# Designing an antibody Fv against signal recognition particle 19 kDa protein

Our target is the signal recognition particle 19 kDa protein of a Desulfurococcaceae archaeon: MSRELRFNRIVVYPAYFDANLTRKEGRRVPLHLAVPSPSLEHIFSTCKTLGLNPELEPDKTYPRCINAKGRIIIDKRGSKLKTLYLVANELRRTYRRGP

Our starting Fv, with heavy chain (HC) and light chain (LC) each numbered sequentially: VH: QVQLVQSGAEVKKPGSSVKVSCKSSGGSISDTTFSWVRQAPGQGLDWMGGIFLDDLSPAYAQKFQGRVTISADIFSNTAYMELNSLTSEDTAVYFCARLTVLEDDELVSVWGQGTTVTVSS VL: QSALTQPPAVSGTPGQRVTISCSGSDSNIRYPEVNWYQQFPGTAPKLLIYSNNYRPSVVPDRFSGSKSGTSASLAISGLQSEDEAEYYCAAYDFRLDEWVFGGGTQLTVL

A model of the two together, with the target as the first chain:
Amino acid sequence: MSRELRFNRIVVYPAYFDANLTRKEGRRVPLHLAVPSPSLEHIFSTCKTLGLNPELEPDKTYPRCINAKGRIIIDKRGSKLKTLYLVANELRRTYRRGP
Amino acid sequence: QVQLVQSGAEVKKPGSSVKVSCKSSGGSISDTTFSWVRQAPGQGLDWMGGIFLDDLSPAYAQKFQGRVTISADIFSNTAYMELNSLTSEDTAVYFCARLTVLEDDELVSVWGQGTTVTVSS
Amino acid sequence: QSALTQPPAVSGTPGQRVTISCSGSDSNIRYPEVNWYQQFPGTAPKLLIYSNNYRPSVVPDRFSGSKSGTSASLAISGLQSEDEAEYYCAAYDFRLDEWVFGGGTQLTVL
Repeated sequence: MSRELRFNRIVVYPAYFDANLTRKEGRRVPLHLAVPSPSLEHIFSTCKTLGLNPELEPDKTYPRCINAKGRIIIDKRGSKLKTLYLVANELRRTYRRGP
Repeated sequence: QVQLVQSGAEVKKPGSSVKVSCKSSGGSISDTTFSWVRQAPGQGLDWMGGIFLDDLSPAYAQKFQGRVTISADIFSNTAYMELNSLTSEDTAVYFCARLTVLEDDELVSVWGQGTTVTVSS
Repeated sequence: QSALTQPPAVSGTPGQRVTISCSGSDSNIRYPEVNWYQQFPGTAPKLLIYSNNYRPSVVPDRFSGSKSGTSASLAISGLQSEDEAEYYCAAYDFRLDEWVFGGGTQLTVL
């Protein structure tokens, strides 16, 4: 893996999108863009749908949340925060397009 | 008290199309989805798709992909479902449902009365 | 065939507690959220439970939802004759990228 690919890629943890967590506990998106307890697989599938070329690292631990295993490496689309909002919005949409 | 009123019953021939409307008496547009669910006689519920009103982005079940078009007109507060290439297997009651997610994550859920579509030769 | 499996029928007597099961997978029940719907003959479905265990304010508190692993359950305590209806579980399946309903369970109140 080249250094250029690493600099164009970001790490995301499930906690970033978790409505059940505070920002101090690791949530990175606003509560209105968050979903409860999103799975690693669901976030991976969402990133794949968005064309962000996700790579799964199932054994990595998020330091702020010891119960959250796994992380995903994705392409950056704009800033890291803009990329997180893109993922969060799509993830939220899948939960809320049902009857 | 939001209510959904659907268009009337239709009888169609195989190979034709049907477009069902679902008019909402009001309600928030923000974080709101219209969904379409059908039920064949004596059968269970079958999700066809839905549309998120914030950006008018539709989603479809794979079973209906390519035959169904779901749309909405925010100004008339009306959602539409058009199903093409009808066969007798499309005979069903077609329901619309409107779901709004409030800021505290409580849901406001309303269903239309259903529209019977009969496909026969 | 549905991705979610429900028993076709259950029964109980007034005052009893009954449960209705819904079996699925990681992609629809374990991780995504489960909803339950009630449908009386000749009428539209009604949202009964959302996000696994939350009740809309208009739904009586004798209805409750839960899940464990790849199985979800709707419980009805203090069973009443007006609870006789068809009940459906539903979930978003993130591998299919669509909502799926269970096959439905007819509840009979004896």

Every structure and outcome you will meet is a computed prediction, with no experimental confirmation.

## 1. HC Thr33Glu and LC Asp26Tyr

We begin with HC Thr33, which hydrogen-bonds to the backbone of target Arg96 and rests against Arg96 and Arg97. LC Asp26 has no lasting contact. Were the binder to take on HC Thr33Glu and LC Asp26Tyr, the predicted result would be a loss of binding. No reliable pose emerges. Glutamate may be too long here despite the nearby arginines, though either change could be responsible.

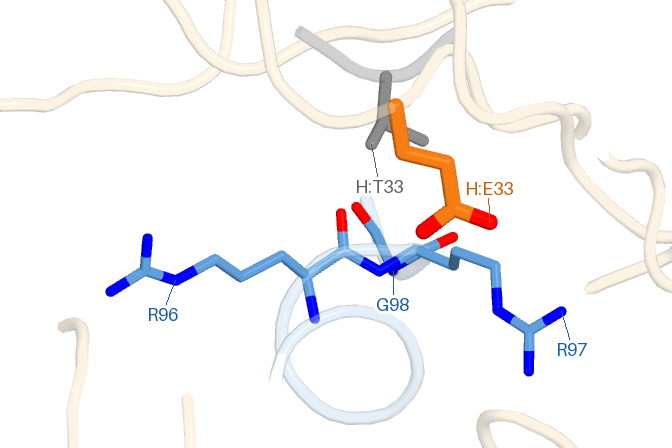
HC Thr33Glu with target Arg96, Arg97 and Gly98, showing the old side chain in gray, the new in orange and the target in blue. The close-ups each come from a single predicted structure, whose polar contacts are dashed; the text follows the consensus of the predictions, so the two can differ.

## 2. LC Phe94Thr and LC Arg95His

LC Phe94 lies against target Glu41 and His42, while LC Arg95 forms a salt bridge with Glu41. Following LC Phe94Thr and LC Arg95His, modelled binding is reduced. The binder's placement becomes uncertain, perhaps because it gives up an aromatic surface and a dependable positive charge together.

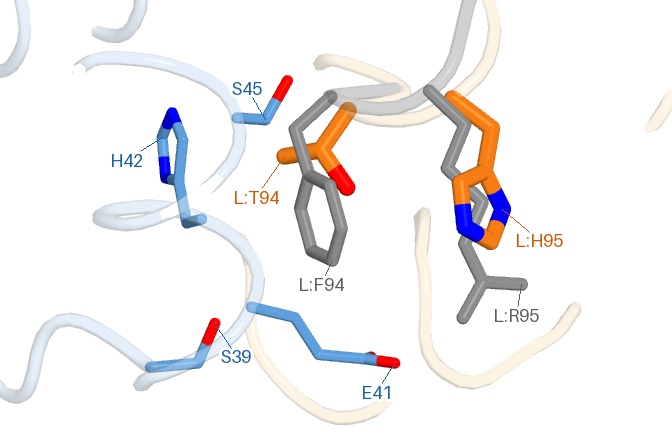
LC Phe94Thr and LC Arg95His with target Glu41 and His42.

## 3. HC Ala59Pro and LC Pro32Ala

HC Ala59 touches target Arg97, and LC Pro32 just grazes target Tyr95. The pair HC Ala59Pro and LC Pro32Ala is expected to leave binding about as is. The proline keeps the Arg97 contact and the alanine settles against Tyr95. Elsewhere, backbone hydrogen bonds are lost by HC Ser35 and gained by HC Trp47, so the trades may cancel. The starting design remains our baseline.

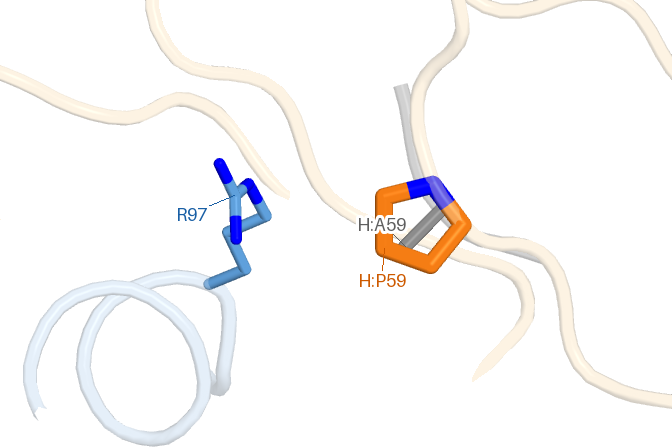
HC Ala59Pro beside target Arg97.

## 4. HC Asp55Glu and LC Tyr92Asp

HC Asp55 makes a salt bridge with target Arg93, and LC Tyr92 leans on target His42 and Thr94. The way I see it, HC Asp55Glu with LC Tyr92Asp is a large predicted loss for binding. We get no trustworthy structure. The longer acid might disturb the salt bridge, or this baseline might need the tyrosine's packing.

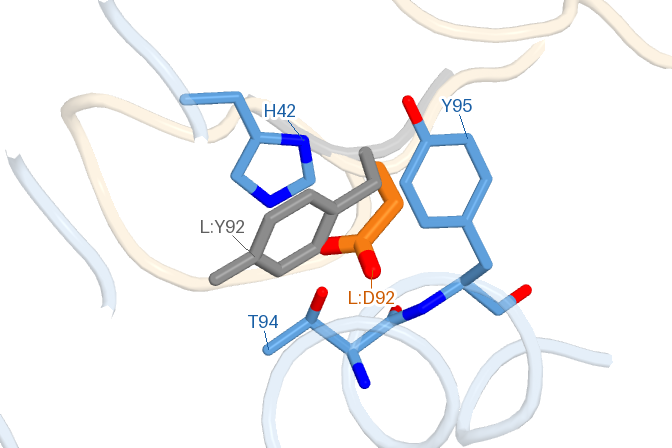
LC Tyr92Asp with target His42, Thr94 and Tyr95.

## 5. HC Leu99Arg and HC Glu103Pro

Now to the third HC loop, where Leu99 only brushes target Gly98 and Pro99, and Glu103 has no steady partner. Were the binder to take on HC Leu99Arg and HC Glu103Pro, the computed result would be an improvement in binding.

The new arginine hydrogen-bonds to the backbone of target Tyr95 and Gly98 and packs against Gly98 and Pro99. Its length and hydrogen-bond donors probably suit these backbone carbonyls. The proline makes no stable contact but could help by shaping the loop. Both changes enter the baseline.

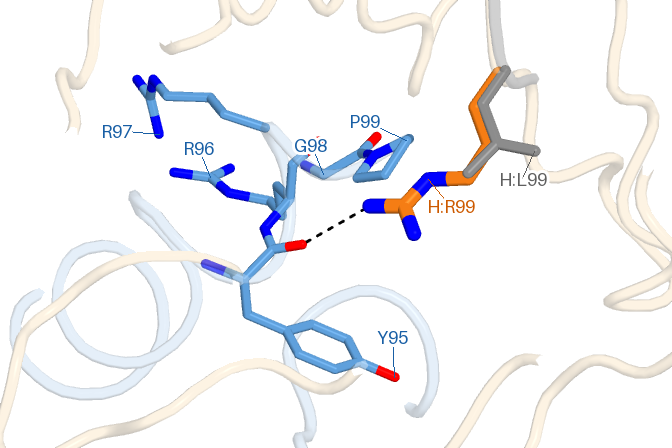
HC Leu99Arg with target Tyr95, Gly98 and Pro99.

## 6. HC Ser35Lys and LC Asp97His

HC Ser35 hydrogen-bonds to the backbone of target Arg97 and Gly98 and touches Pro99. LC Asp97 hydrogen-bonds to target Thr94. Following HC Ser35Lys and LC Asp97His, predicted binding drops sharply. No convincing pose remains. Lysine may crowd the target's tail, and both changes make the binder less negative near an arginine-rich stretch.

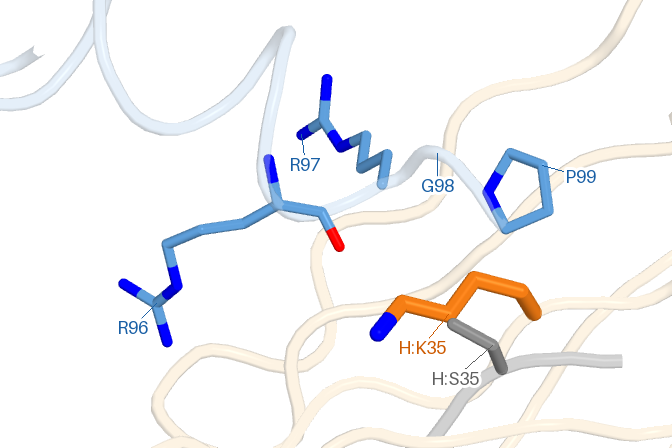
HC Ser35Lys with target Arg97, Gly98 and Pro99.

## 7. LC Tyr92Met and LC Phe94Trp

In this baseline, LC Tyr92 sits against target Thr94 and Tyr95, and LC Phe94 against target Ser39, Glu41 and His42. The combination of LC Tyr92Met and LC Phe94Trp is expected to leave binding essentially unchanged. Methionine keeps the tyrosine's partners, and tryptophan holds on to Glu41 and His42. Other large, mostly nonpolar side chains apparently serve about as well, and we keep the baseline.

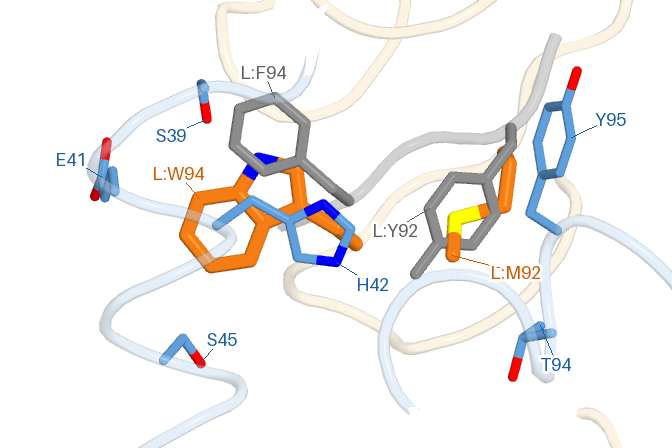
LC Tyr92Met and LC Phe94Trp with target Glu41, His42, Thr94 and Tyr95.

## 8. LC Pro32Arg and LC Tyr92Ile

LC Pro32 now has no regular contact, while LC Tyr92 still meets target Thr94 and Tyr95. To my eye, LC Pro32Arg with LC Tyr92Ile is a large gain for modelled binding.

The arginine reaches target Val35 and His42 and hydrogen-bonds to the backbone of Leu91. Isoleucine keeps the tyrosine's partners. I suspect the arginine's reach matters most, although the smaller isoleucine may be making room for it. We carry both forward.

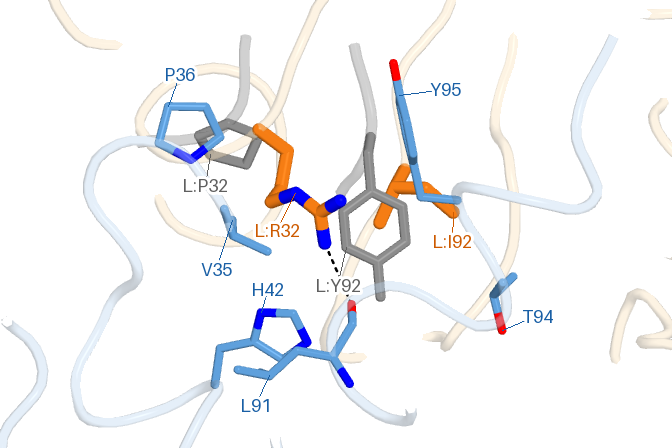
LC Pro32Arg and LC Tyr92Ile with target Val35, His42, Leu91, Thr94 and Tyr95.

## 9. HC Ser35Pro and HC Gly50Arg

HC Ser35 bonds to the backbone of target Arg97 and nestles against Gly98 and Pro99. HC Gly50 skims that same arginine. Were the binder to take on HC Ser35Pro and HC Gly50Arg, we would expect a severe loss of binding. The complex has no dependable pose. Proline removes a hydroxyl and may distort the strand, while arginine would bring bulk and like charge toward target Arg97.

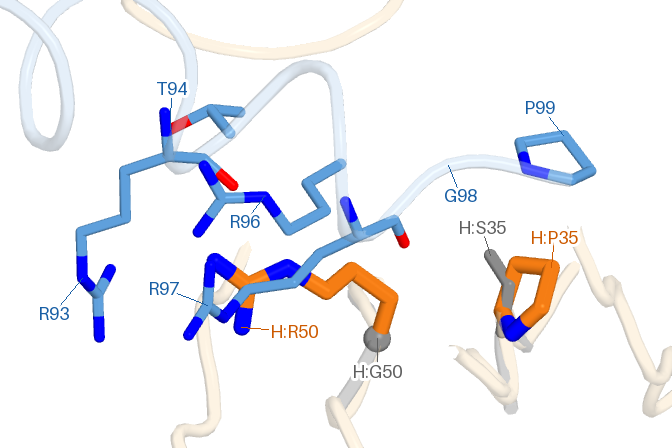
HC Ser35Pro and HC Gly50Arg with target Arg97, Gly98 and Pro99.

## 10. LC Ile92Asp and LC Glu98Ala

LC Ile92 rests on target Thr94 and Tyr95, and LC Glu98 makes only glancing contact with Thr94. Following LC Ile92Asp and LC Glu98Ala, predicted binding is enhanced.

The pose shifts. LC Asp92 forms a salt bridge with target Arg97, which the alanine grazes, and HC Asp54 now pairs with target Arg92 and Arg96. The acids seem better matched to the arginines. Recall that LC Asp92 also appeared in variant 4, with a different partner change and baseline, so its value probably depends on context. This becomes our baseline.

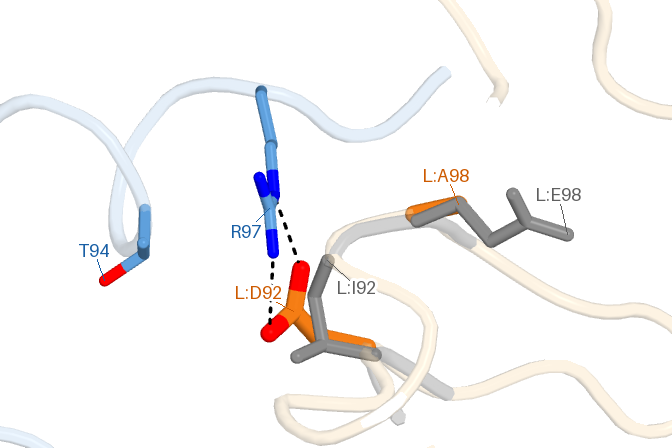
LC Ile92Asp and LC Glu98Ala with target Thr94 and Arg97.

## 11. HC Pro103Lys and LC Asp97Asn

HC Pro103 lightly touches target Asn20. LC Asp97, though close to the like-charged target Glu90, now makes salt bridges with Arg93 and Arg97 and a backbone hydrogen bond to Arg97. Together, HC Pro103Lys and LC Asp97Asn are expected to weaken binding.

The pose moves, the lysine finds no partner, and the asparagine only brushes target Thr49 and Arg97. Since asparagine is shaped much like aspartate, the missing charge is a likely cause.

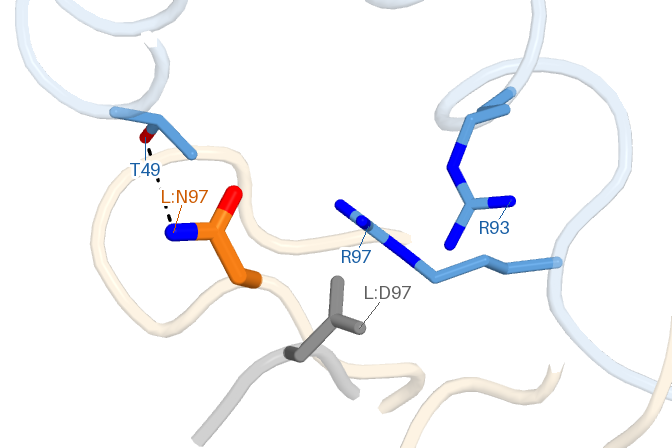
LC Asp97Asn with target Thr49, Arg93 and Arg97.

## 12. HC Thr33Gln and HC Ser35Met

HC Thr33 still bonds to the backbone of target Arg96, and HC Ser35 touches target Pro99. As I read it, HC Thr33Gln with HC Ser35Met is a heavy loss for computed binding. The placement is unreliable. Every replacement so far at either position has accompanied a loss, which suggests a tight space suited to small hydroxyl side chains, though none was tested alone.

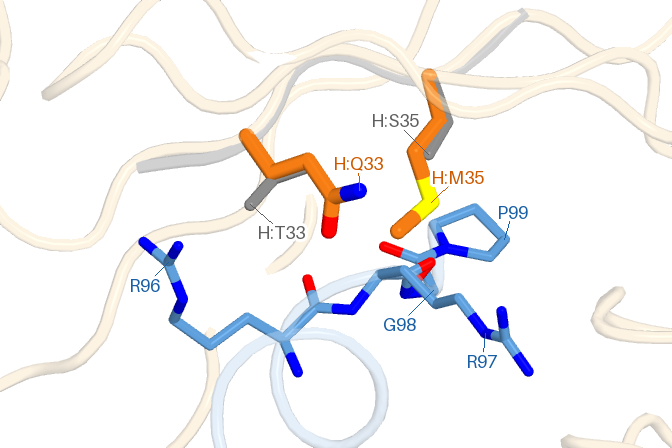
HC Thr33Gln and HC Ser35Met with target Arg96 through Pro99.

## 13. HC Asp54Gln and HC Asp105Tyr

HC Asp54 forms salt bridges with target Arg92 and Arg96, and HC Asp105 hydrogen-bonds to target Asn20 and Ser37. Were the binder to take on HC Asp54Gln and HC Asp105Tyr, the modelled result would be weaker binding. Glutamine has no lasting contact. Tyrosine keeps a bond to Asn20 and packs against it and Pro36, apparently too little to repay the lost salt bridges and Ser37 bond.

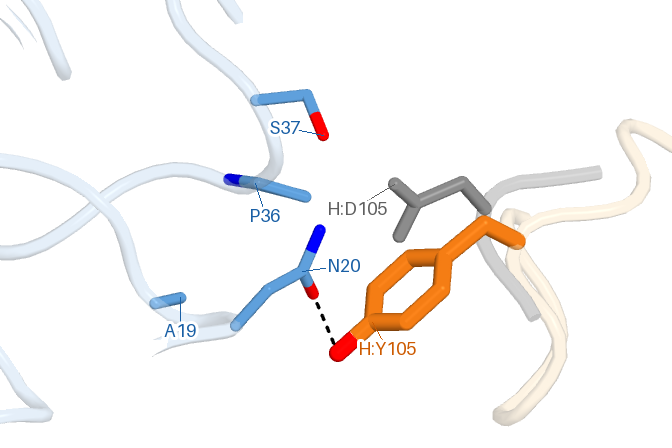
HC Asp105Tyr with target Asn20, Pro36 and Ser37.

## 14. LC Glu33Met and LC Asp97Gln

LC Glu33 hydrogen-bonds to target Ser39 and His42, while LC Asp97 holds target Arg93 and Arg97. Following LC Glu33Met and LC Asp97Gln, predicted binding is greatly reduced. Methionine lies against target Tyr95 instead, and glutamine scarcely reaches target Thr49. Nonpolar contact seems a poor substitute for the lost hydrogen bonds and salt bridges.

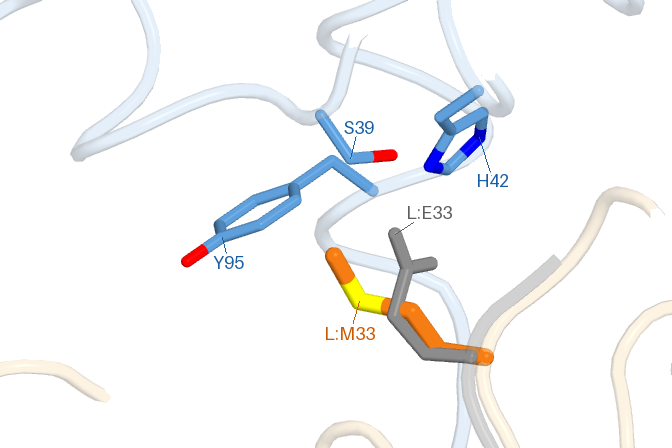
LC Glu33Met with target Ser39, His42 and Tyr95.

## 15. LC Tyr31Gly and LC Asn35Val

LC Tyr31 spreads across target Glu41, Phe44 and Ser45, and its backbone bonds to that of His42. LC Asn35 grazes target Pro99. The changes LC Tyr31Gly and LC Asn35Val are expected to weaken binding substantially.

The pose shifts, leaving glycine with a backbone hydrogen bond to target Ser39 and valine without a steady contact. Losing the ring probably unseats the binder from this helix, and HC Asp105 loses its hydrogen bonds too.

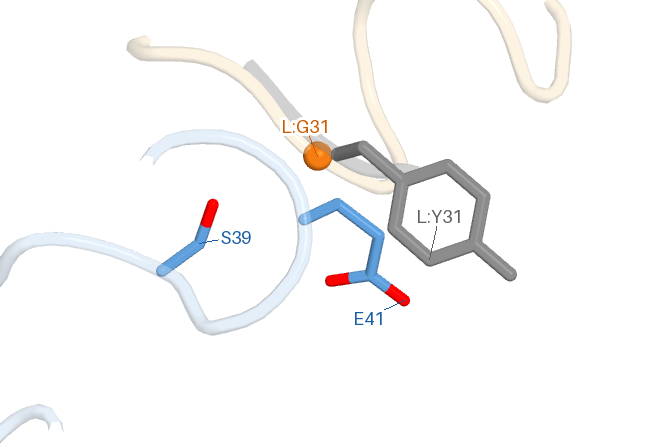
LC Tyr31Gly with target Ser39 and Glu41.

## 16. LC Asp92Ser and LC Asp97Arg

LC Asp92 and LC Asp97 both pair with target Arg97, and the latter also with target Arg93. The way I see it, LC Asp92Ser with LC Asp97Arg is a major predicted loss for binding.

The binder repositions, with serine skimming target Thr94 and Tyr95 and the new arginine hydrogen-bonding to target Thr49. HC Asp54 also loses its salt bridges. Turning an acidic patch positive most likely repels the target's arginines.

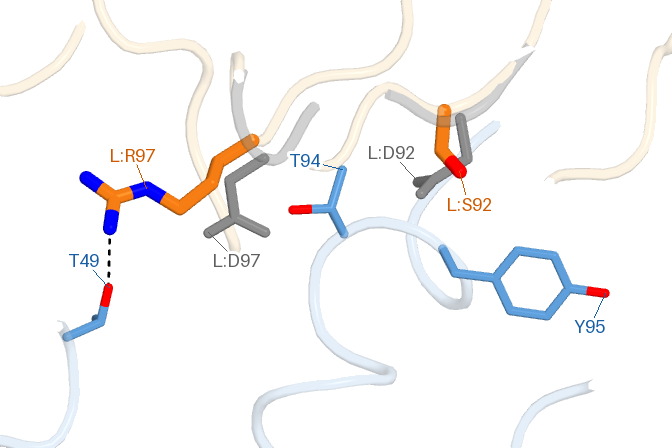
LC Asp92Ser and LC Asp97Arg with target Thr49, Thr94 and Tyr95.

## What this target wants

The best design is variant 10, with a confidently modelled interface and far better predicted binding than the start. It carries HC Leu99Arg and Glu103Pro, plus LC Pro32Arg, Tyr92Asp and Glu98Ala.

Here is its sequence: VH: QVQLVQSGAEVKKPGSSVKVSCKSSGGSISDTTFSWVRQAPGQGLDWMGGIFLDDLSPAYAQKFQGRVTISADIFSNTAYMELNSLTSEDTAVYFCARRTVLPDDELVSVWGQGTTVTVSS VL: QSALTQPPAVSGTPGQRVTISCSGSDSNIRYREVNWYQQFPGTAPKLLIYSNNYRPSVVPDRFSGSKSGTSASLAISGLQSEDEAEYYCAADDFRLDAWVFGGGTQLTVL

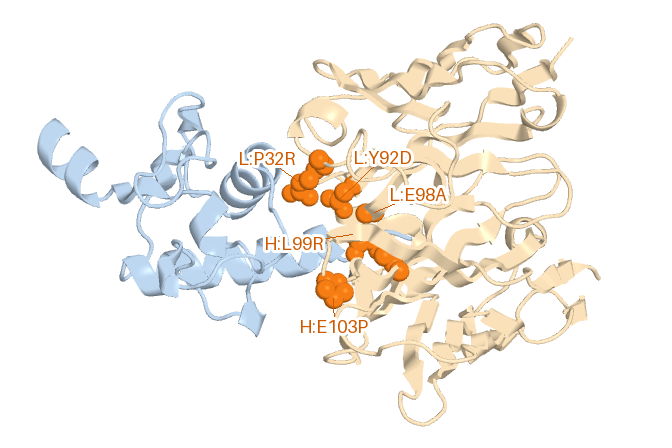
The final complex, with the target in pale blue, the binder in pale orange and the changed side chains as orange spheres.

Changes always came in pairs, so credit to any one position is an inference. The predictions favor acids facing the target's arginines: HC Asp54 for Arg92 and Arg96, LC Asp92 for Arg97, and LC Asp97 for Arg93 and Arg97.

Around the target's tail, they favor small, polar HC Thr33 and Ser35, with HC Arg99 reaching the backbone of target Tyr95. HC Val37, Trp47 and Trp111 and LC Trp99 provide nonpolar packing for target Pro99.

Along the target helix from Glu41 to Thr49, they favor aromatic rings at LC positions 31 and 94, with hydrogen bonds from the long, polar LC Arg32 and Glu33.

They disfavor crowding the tail, stripping away those rings, and neutralizing or reversing the acids that hold the target's arginines.